Interviewer: The target is a bacterial HTH LysR-type domain-containing protein: MDIDIRIMLRDQDGESFMGIGLMWLLAGIDKHRSISRAAREMDLSYPKALRMIKNVESGLGHAVVVRRKGGSEHGGAELTAFGQDFLRRYDRMQQRIKRFAVDAFKKAFAKPLADSDSD

The starting nanobody, numbered sequentially along its chain, is: QVQLVESGGGLVQAGGSLKVSCAASGRTSNFPHAAWFRQAPGKEREFVSGITWFGGAEYADSVKGRFTISRDNTKNTVSLQMDSLKPEDTAVYYCAASKNFDATFENKRDFDYWGQGTQVTVSS

This is the structural model for those sequences.
């Protein structure tokens, strides 16, 4: 038995704007300098990738991706300094939450749920 | 096929310093999370340090303040600078990498790739 944890950021209306899928997309942009290449790597349509970026930027109130003219495939792109700083903090937060949750899970289920024949 | 190759192990006096490095061998190098584990004789493999793609680092309590993890995403390398080394740090050090951003550093099964290890020996 094991625990799986998924973390999302929500706006004031309760709508999710940040999660693991966007982490993959933004890391891919950082790696490839290309939105379309990053989207293809995760089997995501380009229009959906653009919507995900727009949604997180709206939720944060700052640009996370800057597009470059002259890109060869639907535009070259890179992360803004704001985007890189946000992702570093979000990533560290996730790791700390998951570590705490794994520890809490182990403590909660250290004893077996059912007492088998204790003879 | 991806292989991780560690380097930089060796023999060092207590109080000394050593740097171990890990490089991906092969075409692909998508490592959202990377970590160092170590295994001393007769003990289980234990977490030492982990680092995320975006630079978030974590350390085991036993090494915090003495070890520094870093990564270069351009070269697909991960390094562990080990300062103020103690005999208790003697172990085989393993590099590990995950294909997933949801990997938990302390959970060995969350890592998809493992190096063969490099020996670090700290003499008193």
């Amino acid at each position: 038995m094991d625990i799986d944890i998924r973390i999302m950021l929500r706006d004031q209306d309760g709508e999710s704007f940040m999660g693991i899928g966007l982490m993959w997309l933004l890391a891919g942009i950082d790696k490839h300098r290309s939105i379309s290449r990053a989207a293809r790597e995760m089997d995501l349509s380009y229009p959906k990738a653009l919507r995900m970026i727009k949604n997180v930027e709206s939720g944060l109130g700052h640009a996370v991706v800057v597009r470059r003219k002259g890109g060869s495939e639907h535009g070259g792109a890179e992360l803004t300094a704001f985007g890189q700083d946000f992702l570093r903090r979000y990533d560290r937060m996730q790791q700390r939450i998951k570590r705490f949750a794994v520890d809490a899970f182990k403590k909660a289920f250290a004893k077996p749920l059912a007492d088998s024949d204790s003879d | 096929q991806v292989q991780l190759v560690e380097s930089g192990g060796g023999l060092v006096q207590a109080g000394g310093s050593l740097k171990v490095s890990c490089a991906a061998s092969g075409r692909t190098s998508n490592f959202p999370h990377a970590a160092w584990f170590r295994q001393a004789p007769g003990k289980e493999r234990e977490f030492v340090s982990g680092i995320t793609w975006f630079g978030g680092a974590e350390y085991a309590d036993s090494v915090k303040g003495r070890f520094t993890i870093s990564r270069d995403n351009t070269k697909n390398t991960v390094s562990l600078q080990m300062d103020s080394l103690k005999p208790e740090d003697t172990a085989v050090y393993y590099c590990a990498a995950s294909k997933n951003f949801d990997a938990t550093f302390e959970n060995k099964r969350d890592f998809d790739y493992w190096g063969q290890g490099t020996q670090v020996t700290v003499s008193s």

Designer: All structures and binding effects here are inferred by computation, not observed.

Interviewer: True or false: T104->V in CDR3 makes the nanobody bind less tightly.

Designer: False; it is predicted to bind more tightly and becomes the current lead. Threonine rests against target K98, while valine also reaches R99. Replacing a hydroxyl with a methyl probably suits the hydrocarbon stems of those side chains.

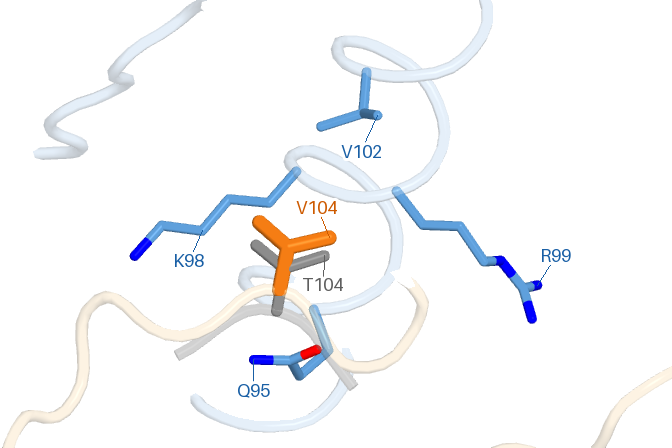
T104->V beside target K98 and R99, with the old side chain gray, the new one orange and target residues blue. Dashes in these pictures mark polar contacts in a single prediction; the text goes by what most predictions agree on, which may be fewer bonds.

Interviewer: Do W53->Y and F54->L in CDR2, with R109->K in CDR3, gain affinity?

Designer: No, predicted affinity falls sharply, and no reliable binding pose emerges. In the lead, W53 hydrogen-bonds to target D30, F54 lies against target M23, A27 and L87, and R109 pairs with target D2. Shrinking both aromatics may cost too much packing, but no mutation is isolated.

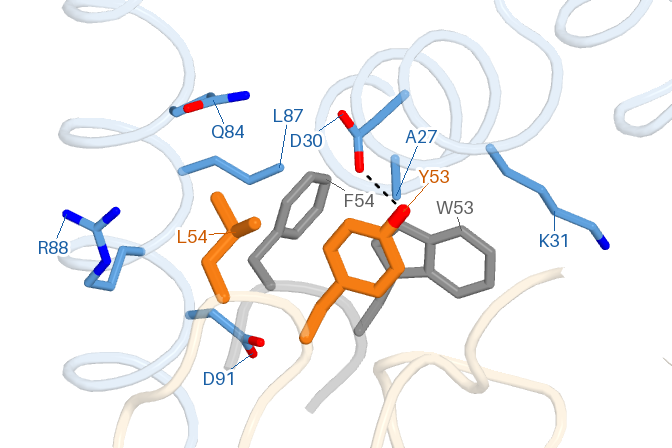
F54->L and W53->Y near target A27, D30, K31 and L87.

Interviewer: Are P32->L in CDR1, with K99->Q and N100->I in CDR3, favourable or unfavourable?

Designer: Strongly unfavourable in the prediction, again without a dependable pose. P32 sits against target W24, which the other two only graze. Such modest contacts hardly explain the loss; altered loop shapes might.

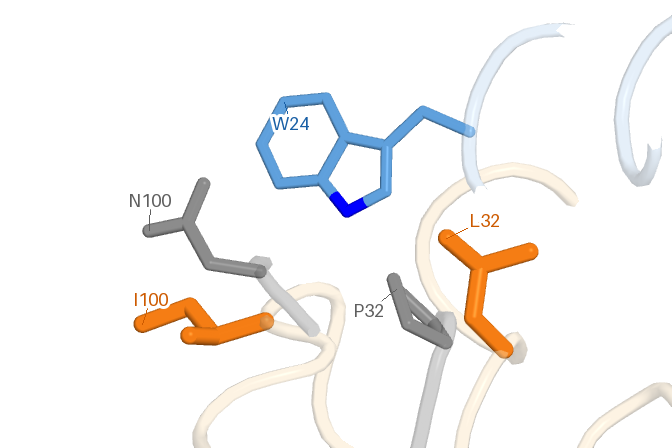
P32->L and N100->I beside target W24.

Interviewer: Is binding preserved, improved or reduced after F31->I, E58->D and F101->Y?

Designer: Preserved, as modelled, so the lead stays. CDR1 position 31 makes no lasting contact either way. In CDR2, the shorter aspartate keeps the salt bridge to target R99 but loses R96. In CDR3, tyrosine retains phenylalanine's packing on target I20, M23 and W24 and adds A27, but loses a backbone hydrogen bond to K98.

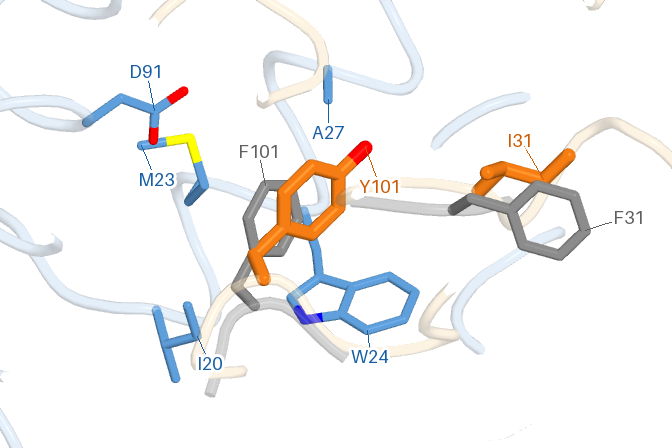
F101->Y and F31->I, with target I20, M23, W24 and A27.

Interviewer: True or false: W53->K alone weakens binding.

Designer: True, and the predicted loss is large, with no trustworthy pose, so tryptophan stays. Its ring packs against target A27 and K31 while hydrogen-bonding to D30. Lysine could in principle pair with that aspartate, but it lacks the broad surface and may repel target K31.

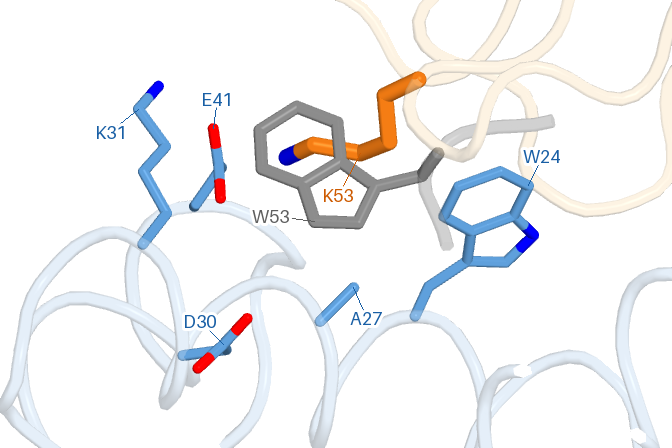
W53->K near target A27, D30 and K31.

Interviewer: Do P32->Y, G56->T and E58->D raise affinity?

Designer: Yes, predicted affinity improves, and all three are kept. Where proline touches only target W24, tyrosine adds A27 and a hydrogen bond to E41. In CDR2, glycine merely brushes target R88, whereas threonine hydrogen-bonds to D91 and packs against R92 and Q95. D58 again holds target R99. The new contacts plausibly outweigh two hydrogen bonds lost to target Q95.

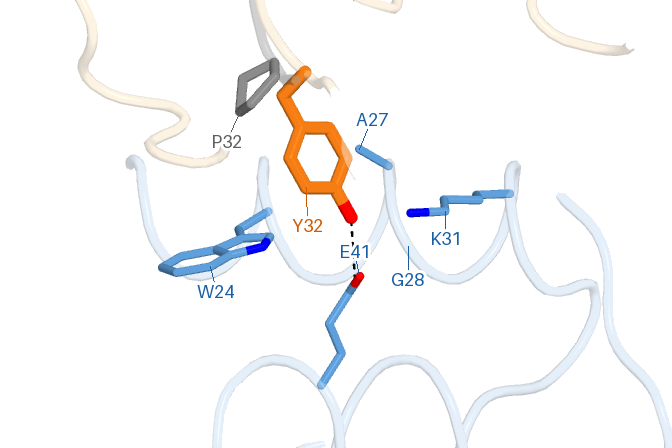
P32->Y among target W24, A27 and E41.

Interviewer: Are S29->D, F54->I and F105->Y favourable or unfavourable?

Designer: Very unfavourable, by prediction. CDR1's S29 makes a backbone hydrogen bond to target K31; aspartate instead puts negative charge near target E41. Isoleucine loses phenylalanine's reach to target M23 and A27, and CDR3's Y105 all but leaves target Q95. Repulsion and poorer packing could both contribute.

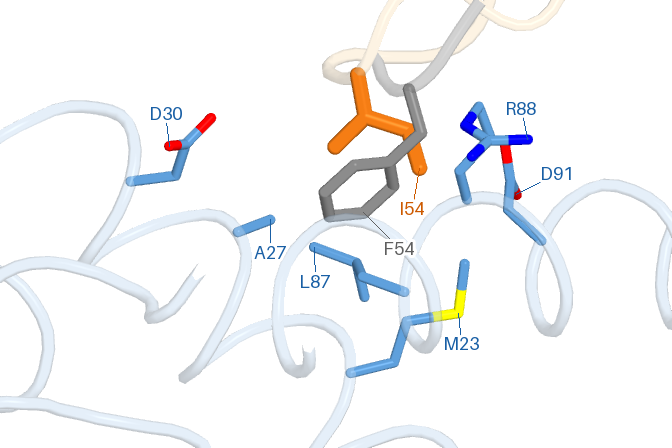
F54->I near target M23, A27, L87 and D91.

Interviewer: What happens to binding with F101->Y, N107->L and F111->Y, all in CDR3?

Designer: It is predicted to improve, giving a new lead. Y101 keeps the old ring's packing and now hydrogen-bonds to target D91, while L107 and Y111 make no persistent contact. That bond is an attractive explanation, though unproven. It is absent from the earlier, neutral Y101 variant, so context seems to matter.

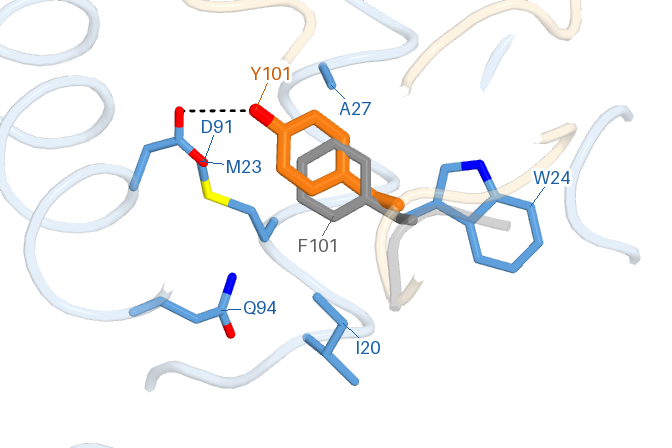
F101->Y among target I20, M23, W24, A27 and D91.

Interviewer: True or false: S29->Q, T56->Q and Y101->R loosen binding relative to the current lead.

Designer: True; predicted binding is far weaker, with no credible pose. T56 and Y101 both hydrogen-bond to target D91, and both are replaced. Arginine may also fit poorly where the ring meets hydrophobic target M23 and W24.

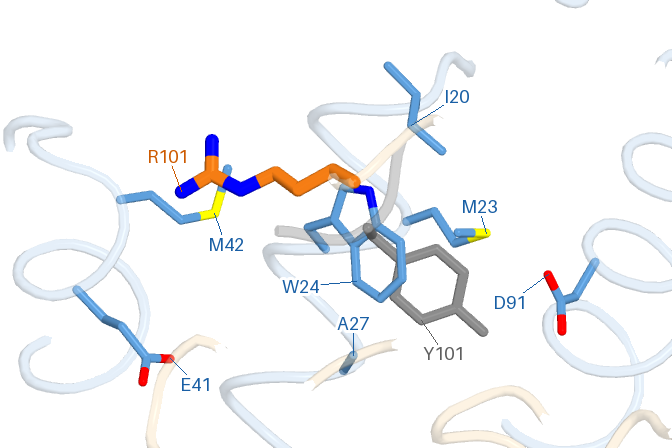
Y101->R near target M23, W24 and D91.

Interviewer: Is there an affinity gain from Y32->P and H33->Y in CDR1, with Y101->R?

Designer: No, a large loss is predicted. Proline keeps only target W24 of tyrosine's many partners, and position 33 moves from skimming target Q95 to touching W24. R101 contacts target W24 and M42, abandoning M23 and D91. Opposite charge evidently does not guarantee a salt bridge.

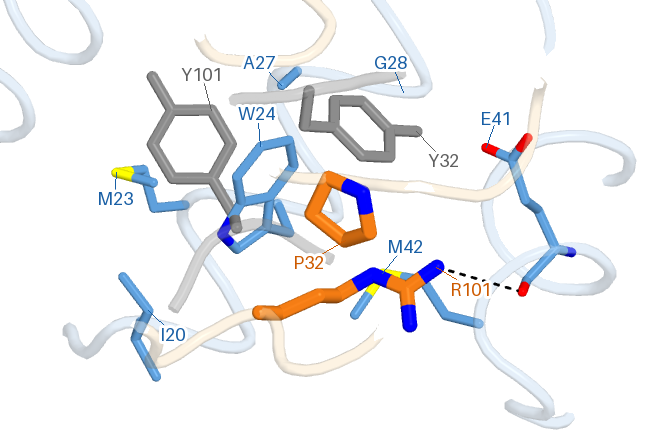
Y101->R and Y32->P around target W24, E41 and M42.

Interviewer: Are S29->N, F105->L and D110->S favourable or unfavourable?

Designer: Favourable in the model, and all three carry forward. N29 keeps serine's backbone hydrogen bond to target K31 and adds packing there, while binder F31 gains its own backbone bond to that lysine. Leucine rests on target Q95 as phenylalanine does, and CDR3 position 110 stays out of contact. A better-seated CDR1 may be the reason.

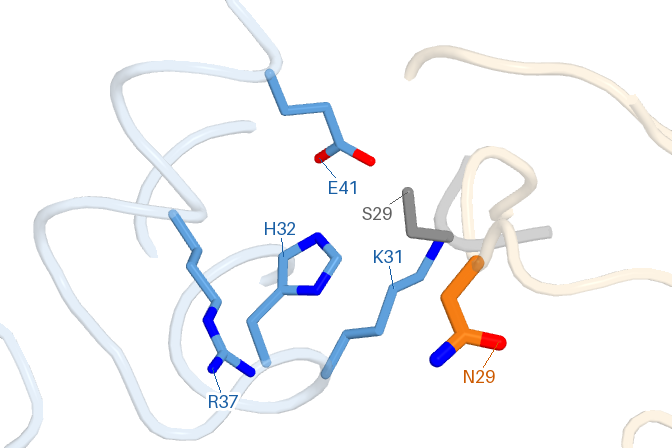
S29->N near target K31 and E41.

Interviewer: Do Y101->H, E106->T and R109->S in CDR3 preserve, improve or reduce binding?

Designer: They greatly reduce predicted binding. The smaller histidine loses target M23 and D91. Threonine forfeits glutamate's salt bridges to target R99 and K106, and serine has just a hydrogen bond to target D2 in place of arginine's salt bridge. The losses probably add up.

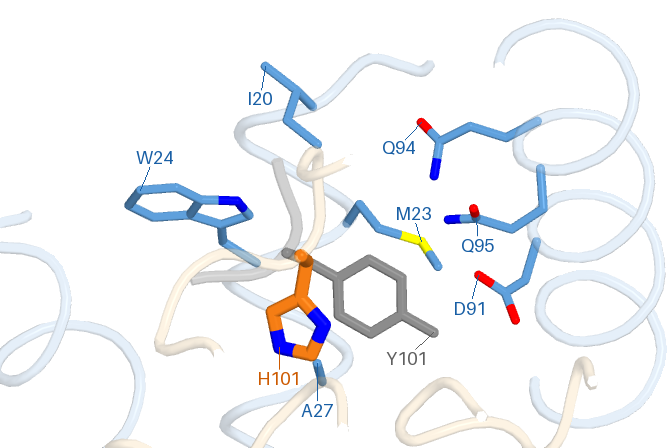
Y101->H near target M23, W24, A27 and D91.

Interviewer: True or false: Y32->F, D102->L and R109->K bind less tightly than the current lead.

Designer: True, as computed. Phenylalanine keeps most of the packing but has no hydroxyl for target E41. CDR3's L102 removes a negative charge near target D4, but trades I20 for W24. Lysine still pairs with target D2, yet loses arginine's hydrogen bond to the I3 backbone. The missing hydrogen bonds may be responsible.

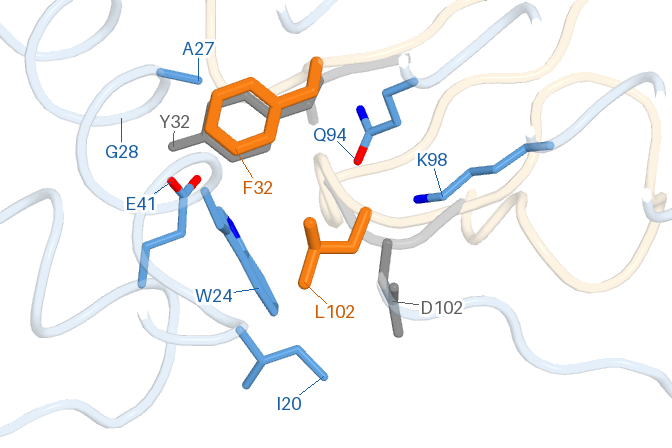
Y32->F and D102->L with target I20, W24, E41 and K98.

Interviewer: Do F54->W, T56->W and A103->Q increase affinity?

Designer: No, predicted affinity drops. W54 gains hydrogen bonds to target D30 and Q84 but leaves L79 and D91. W56 reaches target R96 while giving up threonine's bond to D91. CDR3 position 103 remains marginal. The added bulk apparently fails to compensate, perhaps because target D91 loses partners.

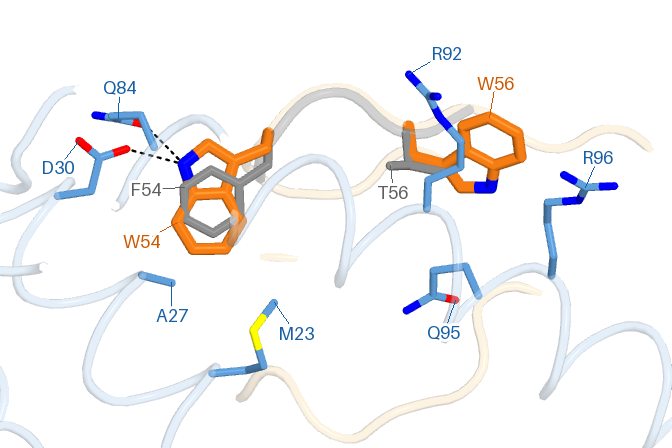
F54->W and T56->W near target D30, Q84, R92 and R96.

Interviewer: Are W53->Y, K99->T and Y101->L favourable or unfavourable?

Designer: Unfavourable, the prediction says. Y53 still hydrogen-bonds to target D30 and adds a bond to the K31 backbone, while binder position 99 still only grazes target W24. L101 keeps target M23 and W24 but loses A27 and D91, making it a plausible culprit.

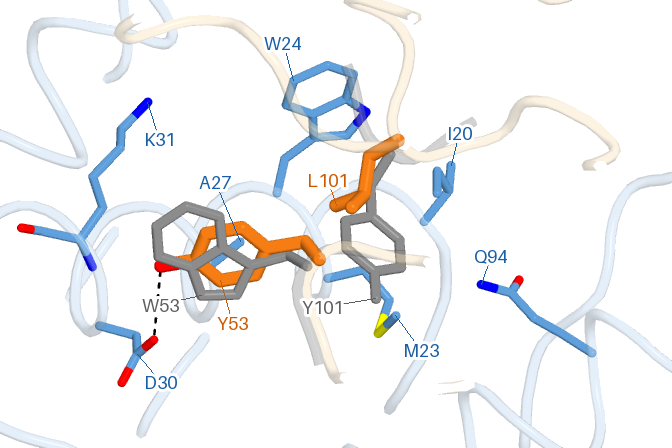
Y101->L and W53->Y near target M23, W24, D30 and K31.

Interviewer: Is binding preserved, improved or reduced with F31->L, E106->D and R109->K?

Designer: Reduced, in the prediction. L31 retains the backbone bond to target K31. The shorter D106 pairs with target R99 but no longer reaches K106 or V102, and K109 again misses the target's I3 backbone. Keeping the charge seems insufficient when reach and shape change.

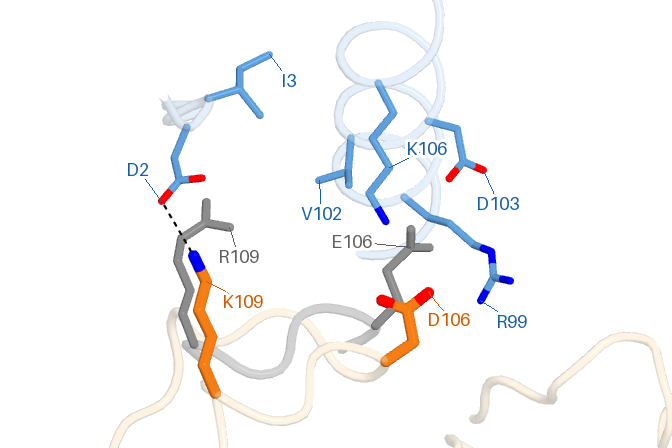
E106->D and R109->K near target D2, I3, R99 and K106.

Interviewer: Which design comes out best overall?

Designer: The lead from the round with S29->N, F105->L and D110->S. It also carries T104->V, P32->Y, G56->T, E58->D, F101->Y, N107->L and F111->Y, and is predicted to bind far better than the start: QVQLVESGGGLVQAGGSLKVSCAASGRTNNFYHAAWFRQAPGKEREFVSGITWFGTADYADSVKGRFTISRDNTKNTVSLQMDSLKPEDTAVYYCAASKNYDAVLELKRSYDYWGQGTQVTVSS

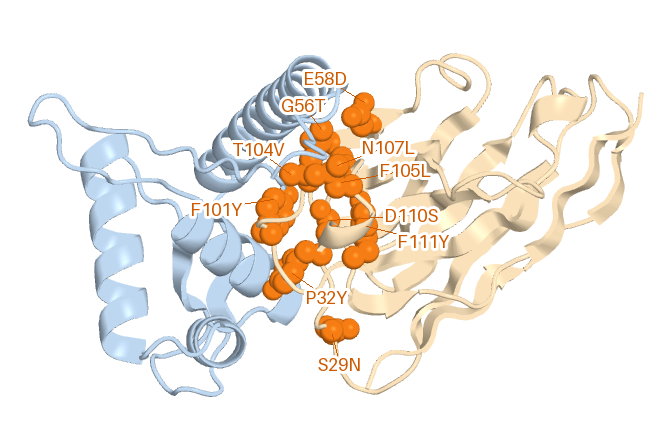
The final complex, with the target pale blue, the binder pale orange and side chains that differ from the start as orange spheres.

Interviewer: What does this target want from a binder?

Designer: The predictions favour aromatic rings along the target helix bearing M23, W24 and A27. Binder F54 supplies packing, while Y32, W53 and Y101 combine packing with hydrogen bonds to target E41, D30 and D91, respectively. A small hydroxyl side chain, T56, gives target D91 another partner, valine suits position 104 beside target K98, and neutral N29 fits against target K31.

Around that core, they favour matched charges: binder D58 and E106 toward target R99, with E106 long enough to reach K106, and R109 toward target D2.

They disfavour lysine at binder position 53. Though seen only in combinations, it also looks best to avoid replacing F54 or Y101, removing Y32's hydroxyl, enlarging T56, shortening E106 or R109, or placing an acid near target E41.